# Reading an interface: a minibinder against a DUF1499 protein

The target, a bacterial DUF1499 domain-containing protein: MPLPFLRGRPRNIGLLNGRLNACPSSPNCVSSDAVTARHAIDPLHLSIAPAAAWISAVTAVRTSVRTRIVTETPDYLHAECTSALFGFVDDLELHLRPDEHIIAVRSASRLGYADFGVNRSRVEKLRAMLREQGVAS

The starting design, a minibinder of 71 residues: DEPKRPGESPADHIRRFLIPHYREAAIRYGSEADWLESRPPDGEDPAEHRRRIDMFRRLARSAAATLALLL

Computed backbone of the complex, before any changes:
Amino acid sequence: MPLPFLRGRPRNIGLLNGRLNACPSSPNCVSSDAVTARHAIDPLHLSIAPAAAWISAVTAVRTSVRTRIVTETPDYLHAECTSALFGFVDDLELHLRPDEHIIAVRSASRLGYADFGVNRSRVEKLRAMLREQGVAS
Amino acid sequence: DEPKRPGESPADHIRRFLIPHYREAAIRYGSEADWLESRPPDGEDPAEHRRRIDMFRRLARSAAATLALLL
């Protein structure tokens, strides 16, 4: 259980008009749909057919430590990522965009204004895993 | 979650595991307290708002104190 004062599941999870929700003003959020440098991160650029890449990306998330998939559809994933010791919860979202040949990504913390780069690091670790598999570039 | 490295003592392995978690906690708790302090209560009881700020400051200081011992 997280601390009793930790925020519950945020309302800005999911797709809005076919895109990931905007990051709040706090720097504890990265999104490939964001335009501000503070929040911007590259999407996962796919090296194989989008449907096959999606299966690999979902599998990578499903097998990650302390990661629980909350929502999974053929083109959207929401997972909760919990830290080992303090129980901090961050939300990871993936959105498959076949026409753009990418998976859009968003990773955001529930607690804390600053996240010490944890959300950016999470996305870059996923990118590295998929790159090693030949799935992303 | 990283496995013990070859030749690494159990104590050093535990320390290497703990440091990033305590660093993260100090930052997250401290920045939450700072964020709450910069905002009005927003419909919340002002005393409860202050209690939340104070709680996060105590958690941040506790995490930072432990981090200092590990470093």

The site centred on two stretches of the target. One ran from the hydrophobic loop residues A84, L85 and F86 into strand residues F88 and D90. The other ran from S109, in a strand, through L111 and the loop from G112 to F116, to V118 in a helix. The binder's first helix lay across both stretches, its second helix met target F5 and L111, and its first residue reached target R66.

All structures and binding effects described here were predicted by computer, and none was measured at the bench. Each round mutated the working design, meaning the best design up to that point, and was judged against it.

## Round 1: R28→M and E32→A

Both mutations fell in the binder's first helix. R28 had rested against target F88, formed a salt bridge with D90 and hydrogen-bonded to S109. Binder E32 had touched target L111 and hydrogen-bonded to the backbone of G112.

The pair was predicted to be very harmful and was dropped. The variant could not be placed reliably on the target. Neither methionine nor alanine can replace those polar bonds, a plausible cause, though the two losses could not be weighed separately.

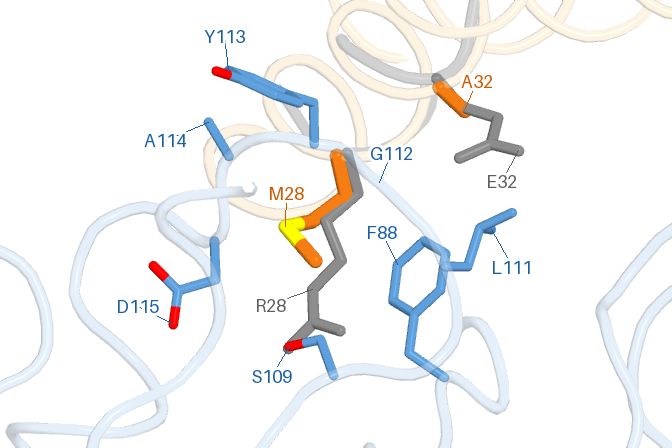
R28→M and E32→A laid onto the earlier pose, with old side chains in gray, new ones in orange, and target residues including F88, S109, L111 and G112 in blue. These views use one predicted model apiece and draw its polar contacts as dashes; the text counts only contacts that most of the models share.

## Round 2: R28→Y and L59→V

Binder R28, the partner of target F88, D90 and S109, became tyrosine. In the binder's second helix, L59, which only grazed target L3, became valine.

These mutations were also predicted to be very harmful, and the starting design stayed. No dependable binding arrangement emerged. Tyrosine has no positive charge to offer target D90, and valine favors helices less than leucine does, so either change may have contributed.

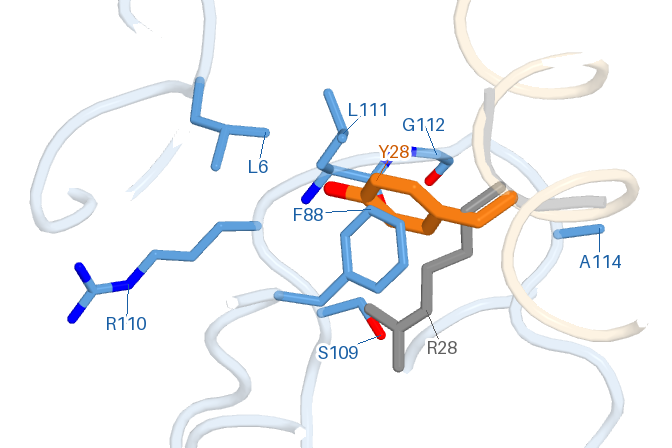
R28→Y laid onto the earlier pose, near target F88, S109 and L111.

## Round 3: E32→F

Phenylalanine replaced binder E32, which had lain against target L111 and hydrogen-bonded to the G112 backbone.

The mutation was predicted to be helpful and entered the working design. F32 gave up the hydrogen bond and settled against target L111 and G112. Elsewhere, binder E24 gained contact with target F116, and binder R28 with target D115, while binder H21, I27 and Y29 drew away from target F86, A114 and L111, respectively. A broad nonpolar ring probably suited the surface formed by leucine and glycine better than a carboxylate, which is costly to remove from water.

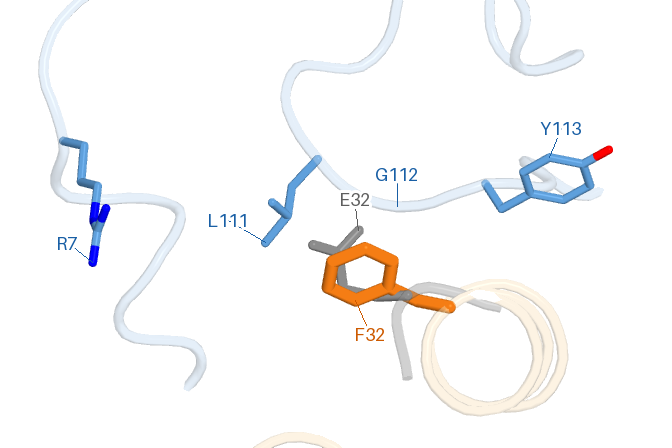
E32→F beside target L111, G112 and Y113.

## Round 4: D1→P and L18→R

D1, in the binder's opening loop, had formed a salt bridge with target R66. L18, in its first helix, had only brushed target L85.

Proline and arginine at these positions were predicted to be very harmful and were not kept. P1 held no lasting contact with the target, and R18 still only brushed target L85. Binder F17 and H21 gained contact with target L85 and F86, respectively, without rescuing the variant. The lost salt bridge probably mattered, and a charge in place of leucine may also have disturbed the binder's own core.

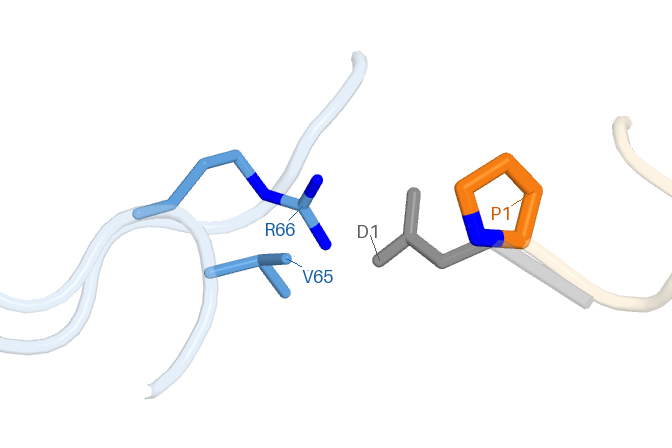
D1→P with target V65 and R66.

## Round 5: F17→E and F56→N

Two binder phenylalanines became polar residues. In the working design, F17 on the first helix lightly touched target A84 and L85, and F56 on the second lightly touched target P4 and L111.

The combination was predicted to be harmful and was set aside. E17 had no steady partner, while N56 kept a marginal contact with target P4. Even light hydrophobic contacts may have been worth something, or the rings may have supported the binder's fold.

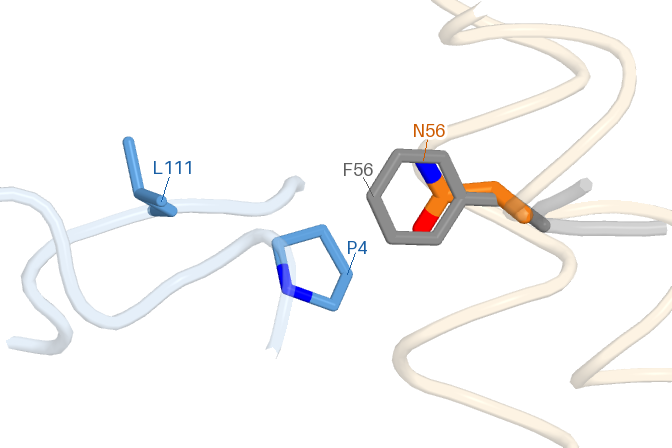
F56→N near target P4 and L111.

## Round 6: E24→F and Y29→F

Phenylalanine was placed at two positions in the binder's first helix. E24 had lain against target F116 and V118, and Y29 against target F88.

Together they were predicted to be very harmful, so neither was retained. The modelled complex was too uncertain to show new contacts or single out a cause. Making the helix more hydrophobic was evidently not enough, even opposite hydrophobic residues.

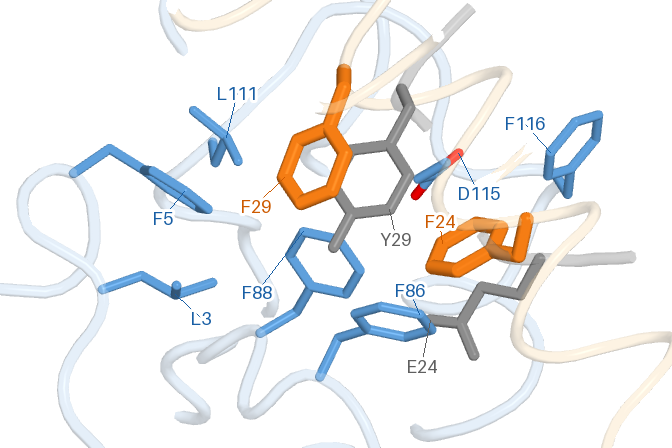
E24→F and Y29→F among target F86, F88, L111 and F116.

## Round 7: L18→A and F32→V

Two binder side chains were shortened: L18, at the fringe of target L85, and F32, which covered target L111 and G112.

The predicted effect was very harmful, and the working design stood. The variant found no convincing position on the target. Valine may have been too small to cover the patch under F32, but the removal of most of the binder's L18 side chain could also have been responsible.

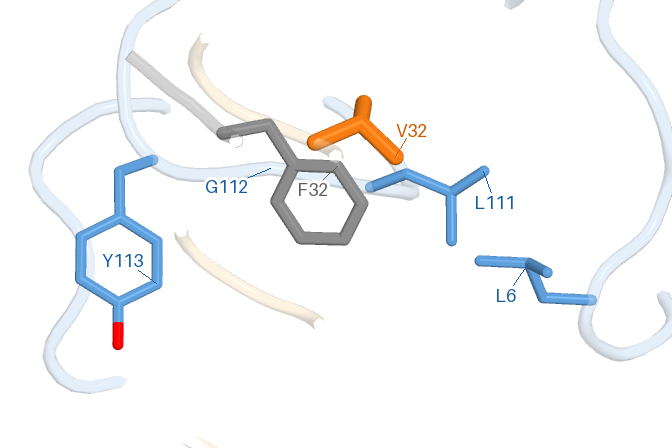
F32→V with target L111, G112 and Y113.

## Round 8: Y29→Q

Binder Y29, whose ring leaned on target F88, became glutamine.

This mutation was predicted to be harmful and was discarded. Q29 still reached target F88, so the decline was not a simple loss of contact. A flexible polar amide was probably a poorer partner for that aromatic ring than tyrosine had been.

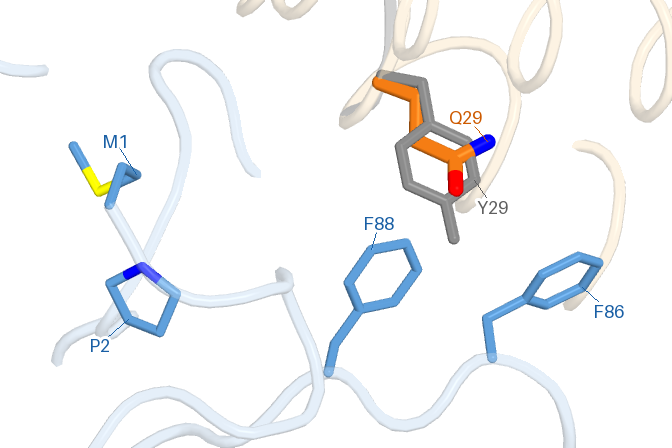
Y29→Q near target F86 and F88.

## Round 9: S31→G

Glycine replaced S31 in the binder's first helix. The serine had nestled against target Y113 and A114 and hydrogen-bonded to the A114 backbone.

Small as it was, the change was predicted to be very harmful, and serine stayed. No trustworthy complex was obtained. Glycine has no side chain to meet the target loop and also makes a helix more flexible, and both effects could have contributed.

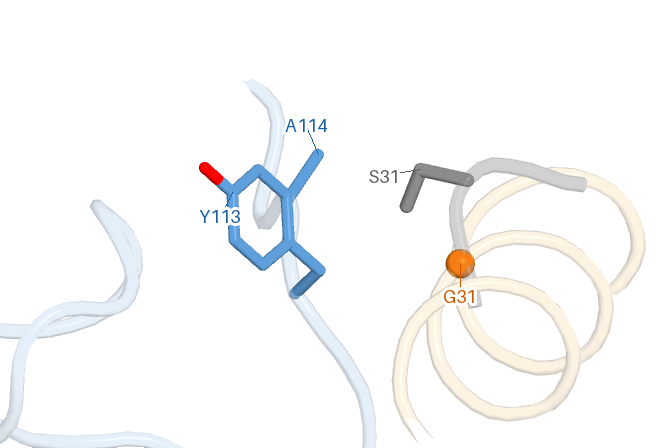
S31→G beside target Y113 and A114.

## Round 10: Y29→V

Binder Y29, the neighbor of target F88, was changed to valine.

Valine was predicted to be very harmful and was not adopted. Unlike the glutamine variant, this one had no well-defined placement. A short, branched side chain may have failed to reach target F88, which both tyrosine and glutamine could do, and may have strained the helix as well.

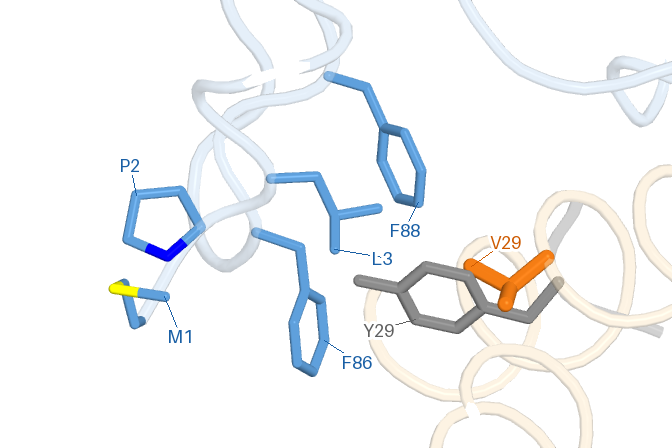
Y29→V near target L3, F86 and F88.

## Round 11: D1→W

Tryptophan replaced binder D1, the salt-bridge partner of target R66.

The mutation was predicted to be harmful, and aspartate remained. W1 made no persistent contact with the target. Because nothing else was mutated, this round gave more direct support to the idea that the charge pair was useful and that bulk could not substitute for it.

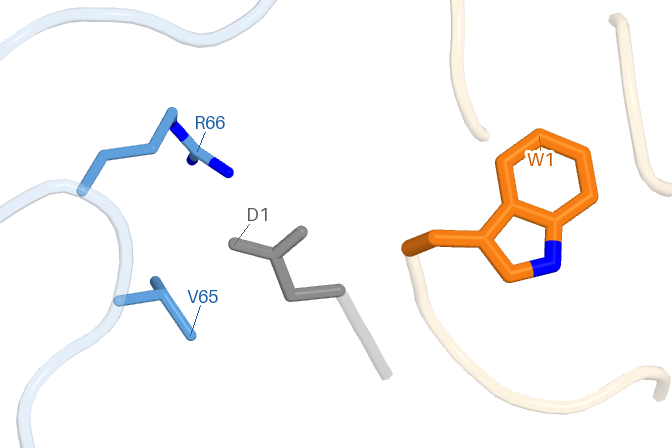
D1→W with target V65 and R66.

## Round 12: R28→H and F32→L

In the working design, binder R28 touched target F88 and D115 and bonded to D90 and S109. Binder F32 lay over target L111 and G112.

Exchanging them for histidine and leucine was predicted to be very harmful, and both were left as they had been. The variant's binding geometry was unresolved. Histidine is shorter than arginine and mostly neutral, while leucine lacks a flat ring. Every replacement of R28 had fared badly, but always alongside another mutation, so the importance of arginine remained an inference.

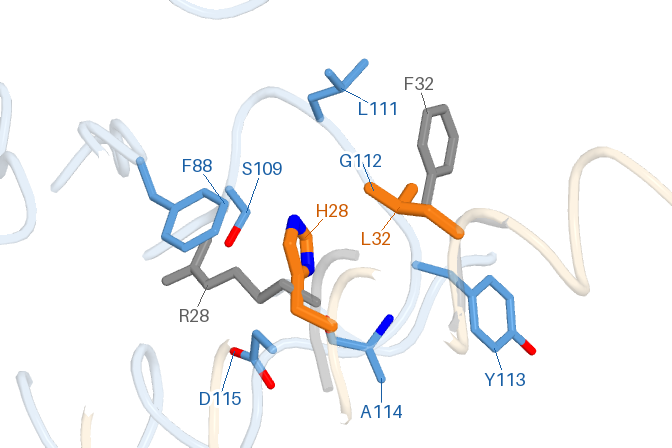
R28→H and F32→L laid onto the earlier pose, with target F88, S109, L111, G112 and D115.

## Round 13: F32→Q

Binder F32, in contact with target L111 and G112, became glutamine.

The swap was predicted to be harmful, so phenylalanine was kept. Q32 touched both target residues and restored the hydrogen bond to the G112 backbone. Binder H21, Y29 and M55 gained contact with target F86, L111 and F5, respectively, but binder E24 lost target F116 and binder R28 lost target D115. This undid much of the rearrangement of round 3, suggesting that the ring, or the seating it encouraged, was worth more than the hydrogen bond.

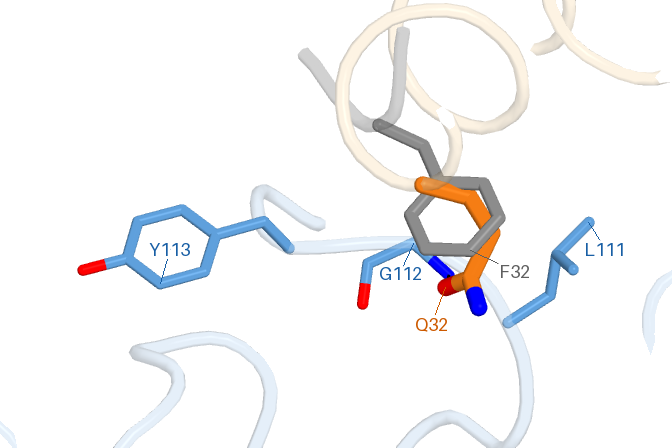
F32→Q beside target L111, G112 and Y113.

## Round 14: E24→H

Histidine replaced binder E24, which rested on target F116 and V118.

The mutation was predicted to be very harmful and was rejected. The variant could not be positioned with confidence, and the earlier contacts did not explain so large an effect. Glutamate had formed no salt bridge with the target, and in the starting design it had even sat near the like charge of target D90. Its flexible shape or its preference for helices may have mattered.

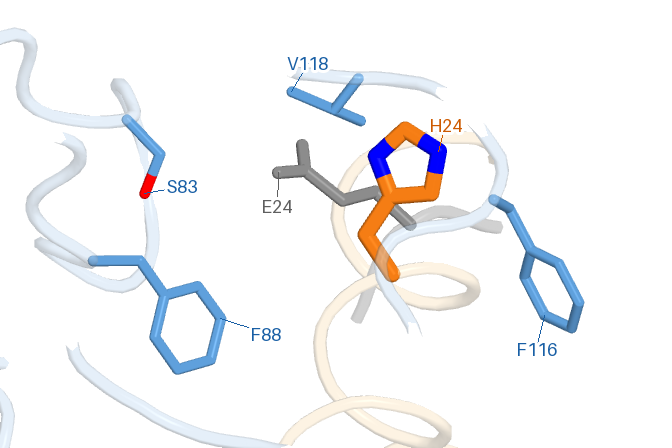
E24→H among target S83, F88, F116 and V118.

## Round 15: W35→E

W35, far along the binder's first helix, had pressed against target Y113. It became glutamate.

This was predicted to be very harmful, and tryptophan stayed. No reliable bound structure resulted. A smaller, charged side chain probably could not replace the broad aromatic surface that tryptophan had offered the target's tyrosine.

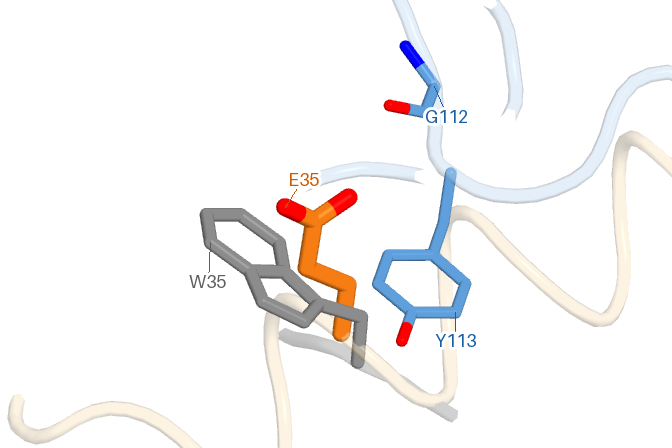
W35→E laid onto the earlier pose, near target G112 and Y113.

## Round 16: R23→G and I27→V

Binder R23 and I27, one turn apart on the first helix, had both leaned on target F116. Both became smaller residues.

The pair was predicted to be helpful and joined F32 in the working design. V27 kept the contact with target F116, G23 only skimmed it, and binder Y29 gained a contact with target F5. Less crowding around target F116 may have let the helix settle better. The contacts offered no firm explanation, however, and neither mutation could be credited alone.

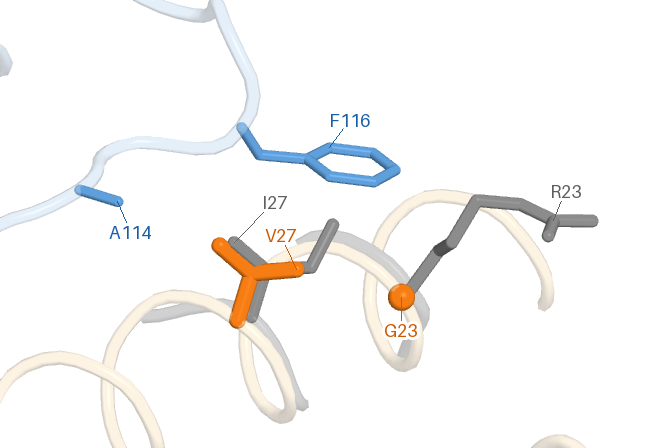
R23→G and I27→V with target A114 and F116.

## Round 17: D1→L and F17→Q

Binder D1 had paired with target R66, and binder F17 had made glancing contact with target A84 and L85.

Leucine and glutamine in their places were predicted to be harmful and were not carried forward. Neither new residue held a stable contact with the target. The result agreed with earlier rounds at both positions, although the cost could not be divided between the lost charge and the lost ring.

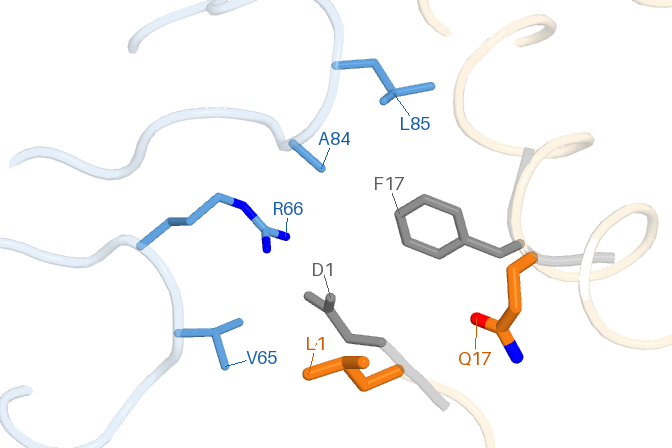
D1→L and F17→Q with target V65, R66, A84 and L85.

## Round 18: P20→F

Phenylalanine replaced P20, a residue in the binder's first helix that had scarcely reached target F116.

The mutation was predicted to be helpful and became part of the working design. F20 lay against target F116, and binder F17 closed in on target L85, while binder Y29 lost its contact with target F5. The new meeting of aromatic rings was a likely source of the gain. Removing a proline may also have steadied the helix.

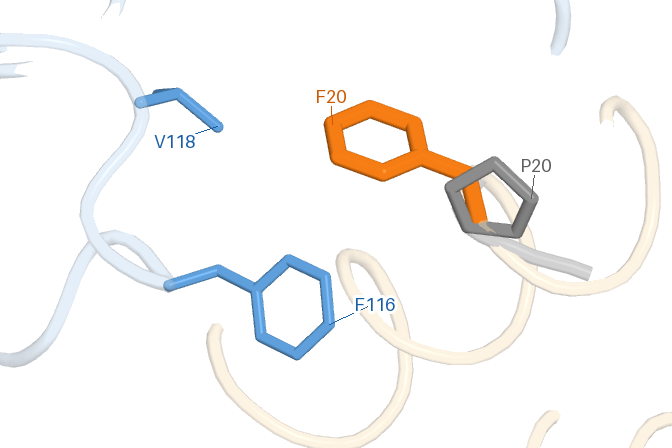
P20→F near target F116 and V118.

## Round 19: W35→Y

Binder W35, the partner of target Y113, became tyrosine.

The exchange was predicted to be harmless, leaving the design about as good as before, and the working design kept tryptophan. Y35 maintained the contact with target Y113. Set beside the glutamate result, this suggested that the position called for a broad, largely nonpolar surface, which either ring could supply.

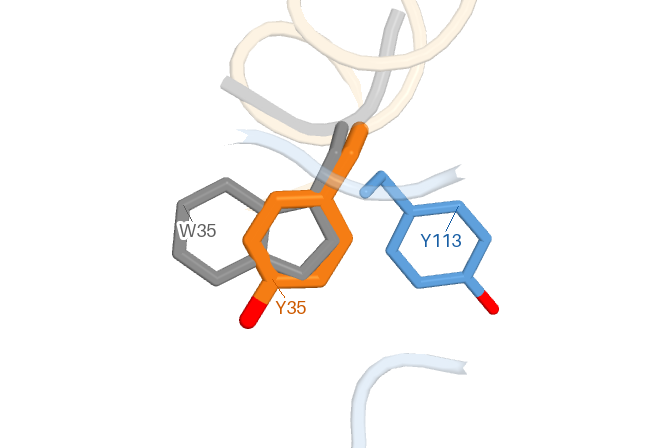
W35→Y beside target Y113.

## The resulting design

The best design overall: DEPKRPGESPADHIRRFLIFHYGEAAVRYGSFADWLESRPPDGEDPAEHRRRIDMFRRLARSAAATLALLL

It carried P20→F, R23→G, I27→V and E32→F. It was predicted to be far better than the starting design, and its interface was modelled with confidence. In that model, binder F32 lay chiefly against target G112, and binder E2, which was never mutated, formed a salt bridge with target K125.

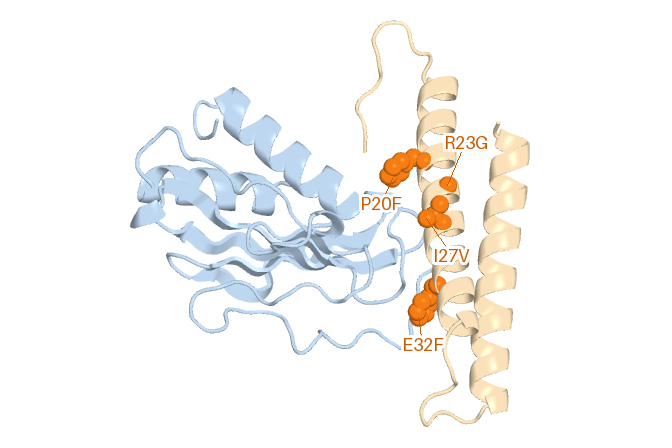
The whole final complex, with the target in pale blue, the binder in pale orange, and the side chains that differ from the start as orange spheres.

## What this target wants from a binder

The predictions favored a helix that spanned both stretches of the site, with aromatic side chains around a few well-placed polar ones. On the binder, they favored phenylalanine at 20 against target F116, phenylalanine at 32 over the target loop at G112, and tryptophan or tyrosine at 35 against target Y113. Tyrosine at 29 suited target F88, while binder F17, H21, Y22 and A25 covered the target loop from A84 to F86. Glycine at 23 and valine at 27 were favored as a pair.

Among the binder's polar residues, the predictions favored serine at 31 for the backbone of target A114, aspartate at 1 for target R66, and glutamate at 24 beside target F116 and V118. Arginine at 28, bonded to target D90 and S109, also appeared worth preserving, though that evidence came only from double mutations.

The changes to avoid, by these predictions, were removing those salt bridges, putting glycine at 31 or histidine at 24, and trading the rings at 29, 32 and 35 for smaller aliphatic or polar side chains.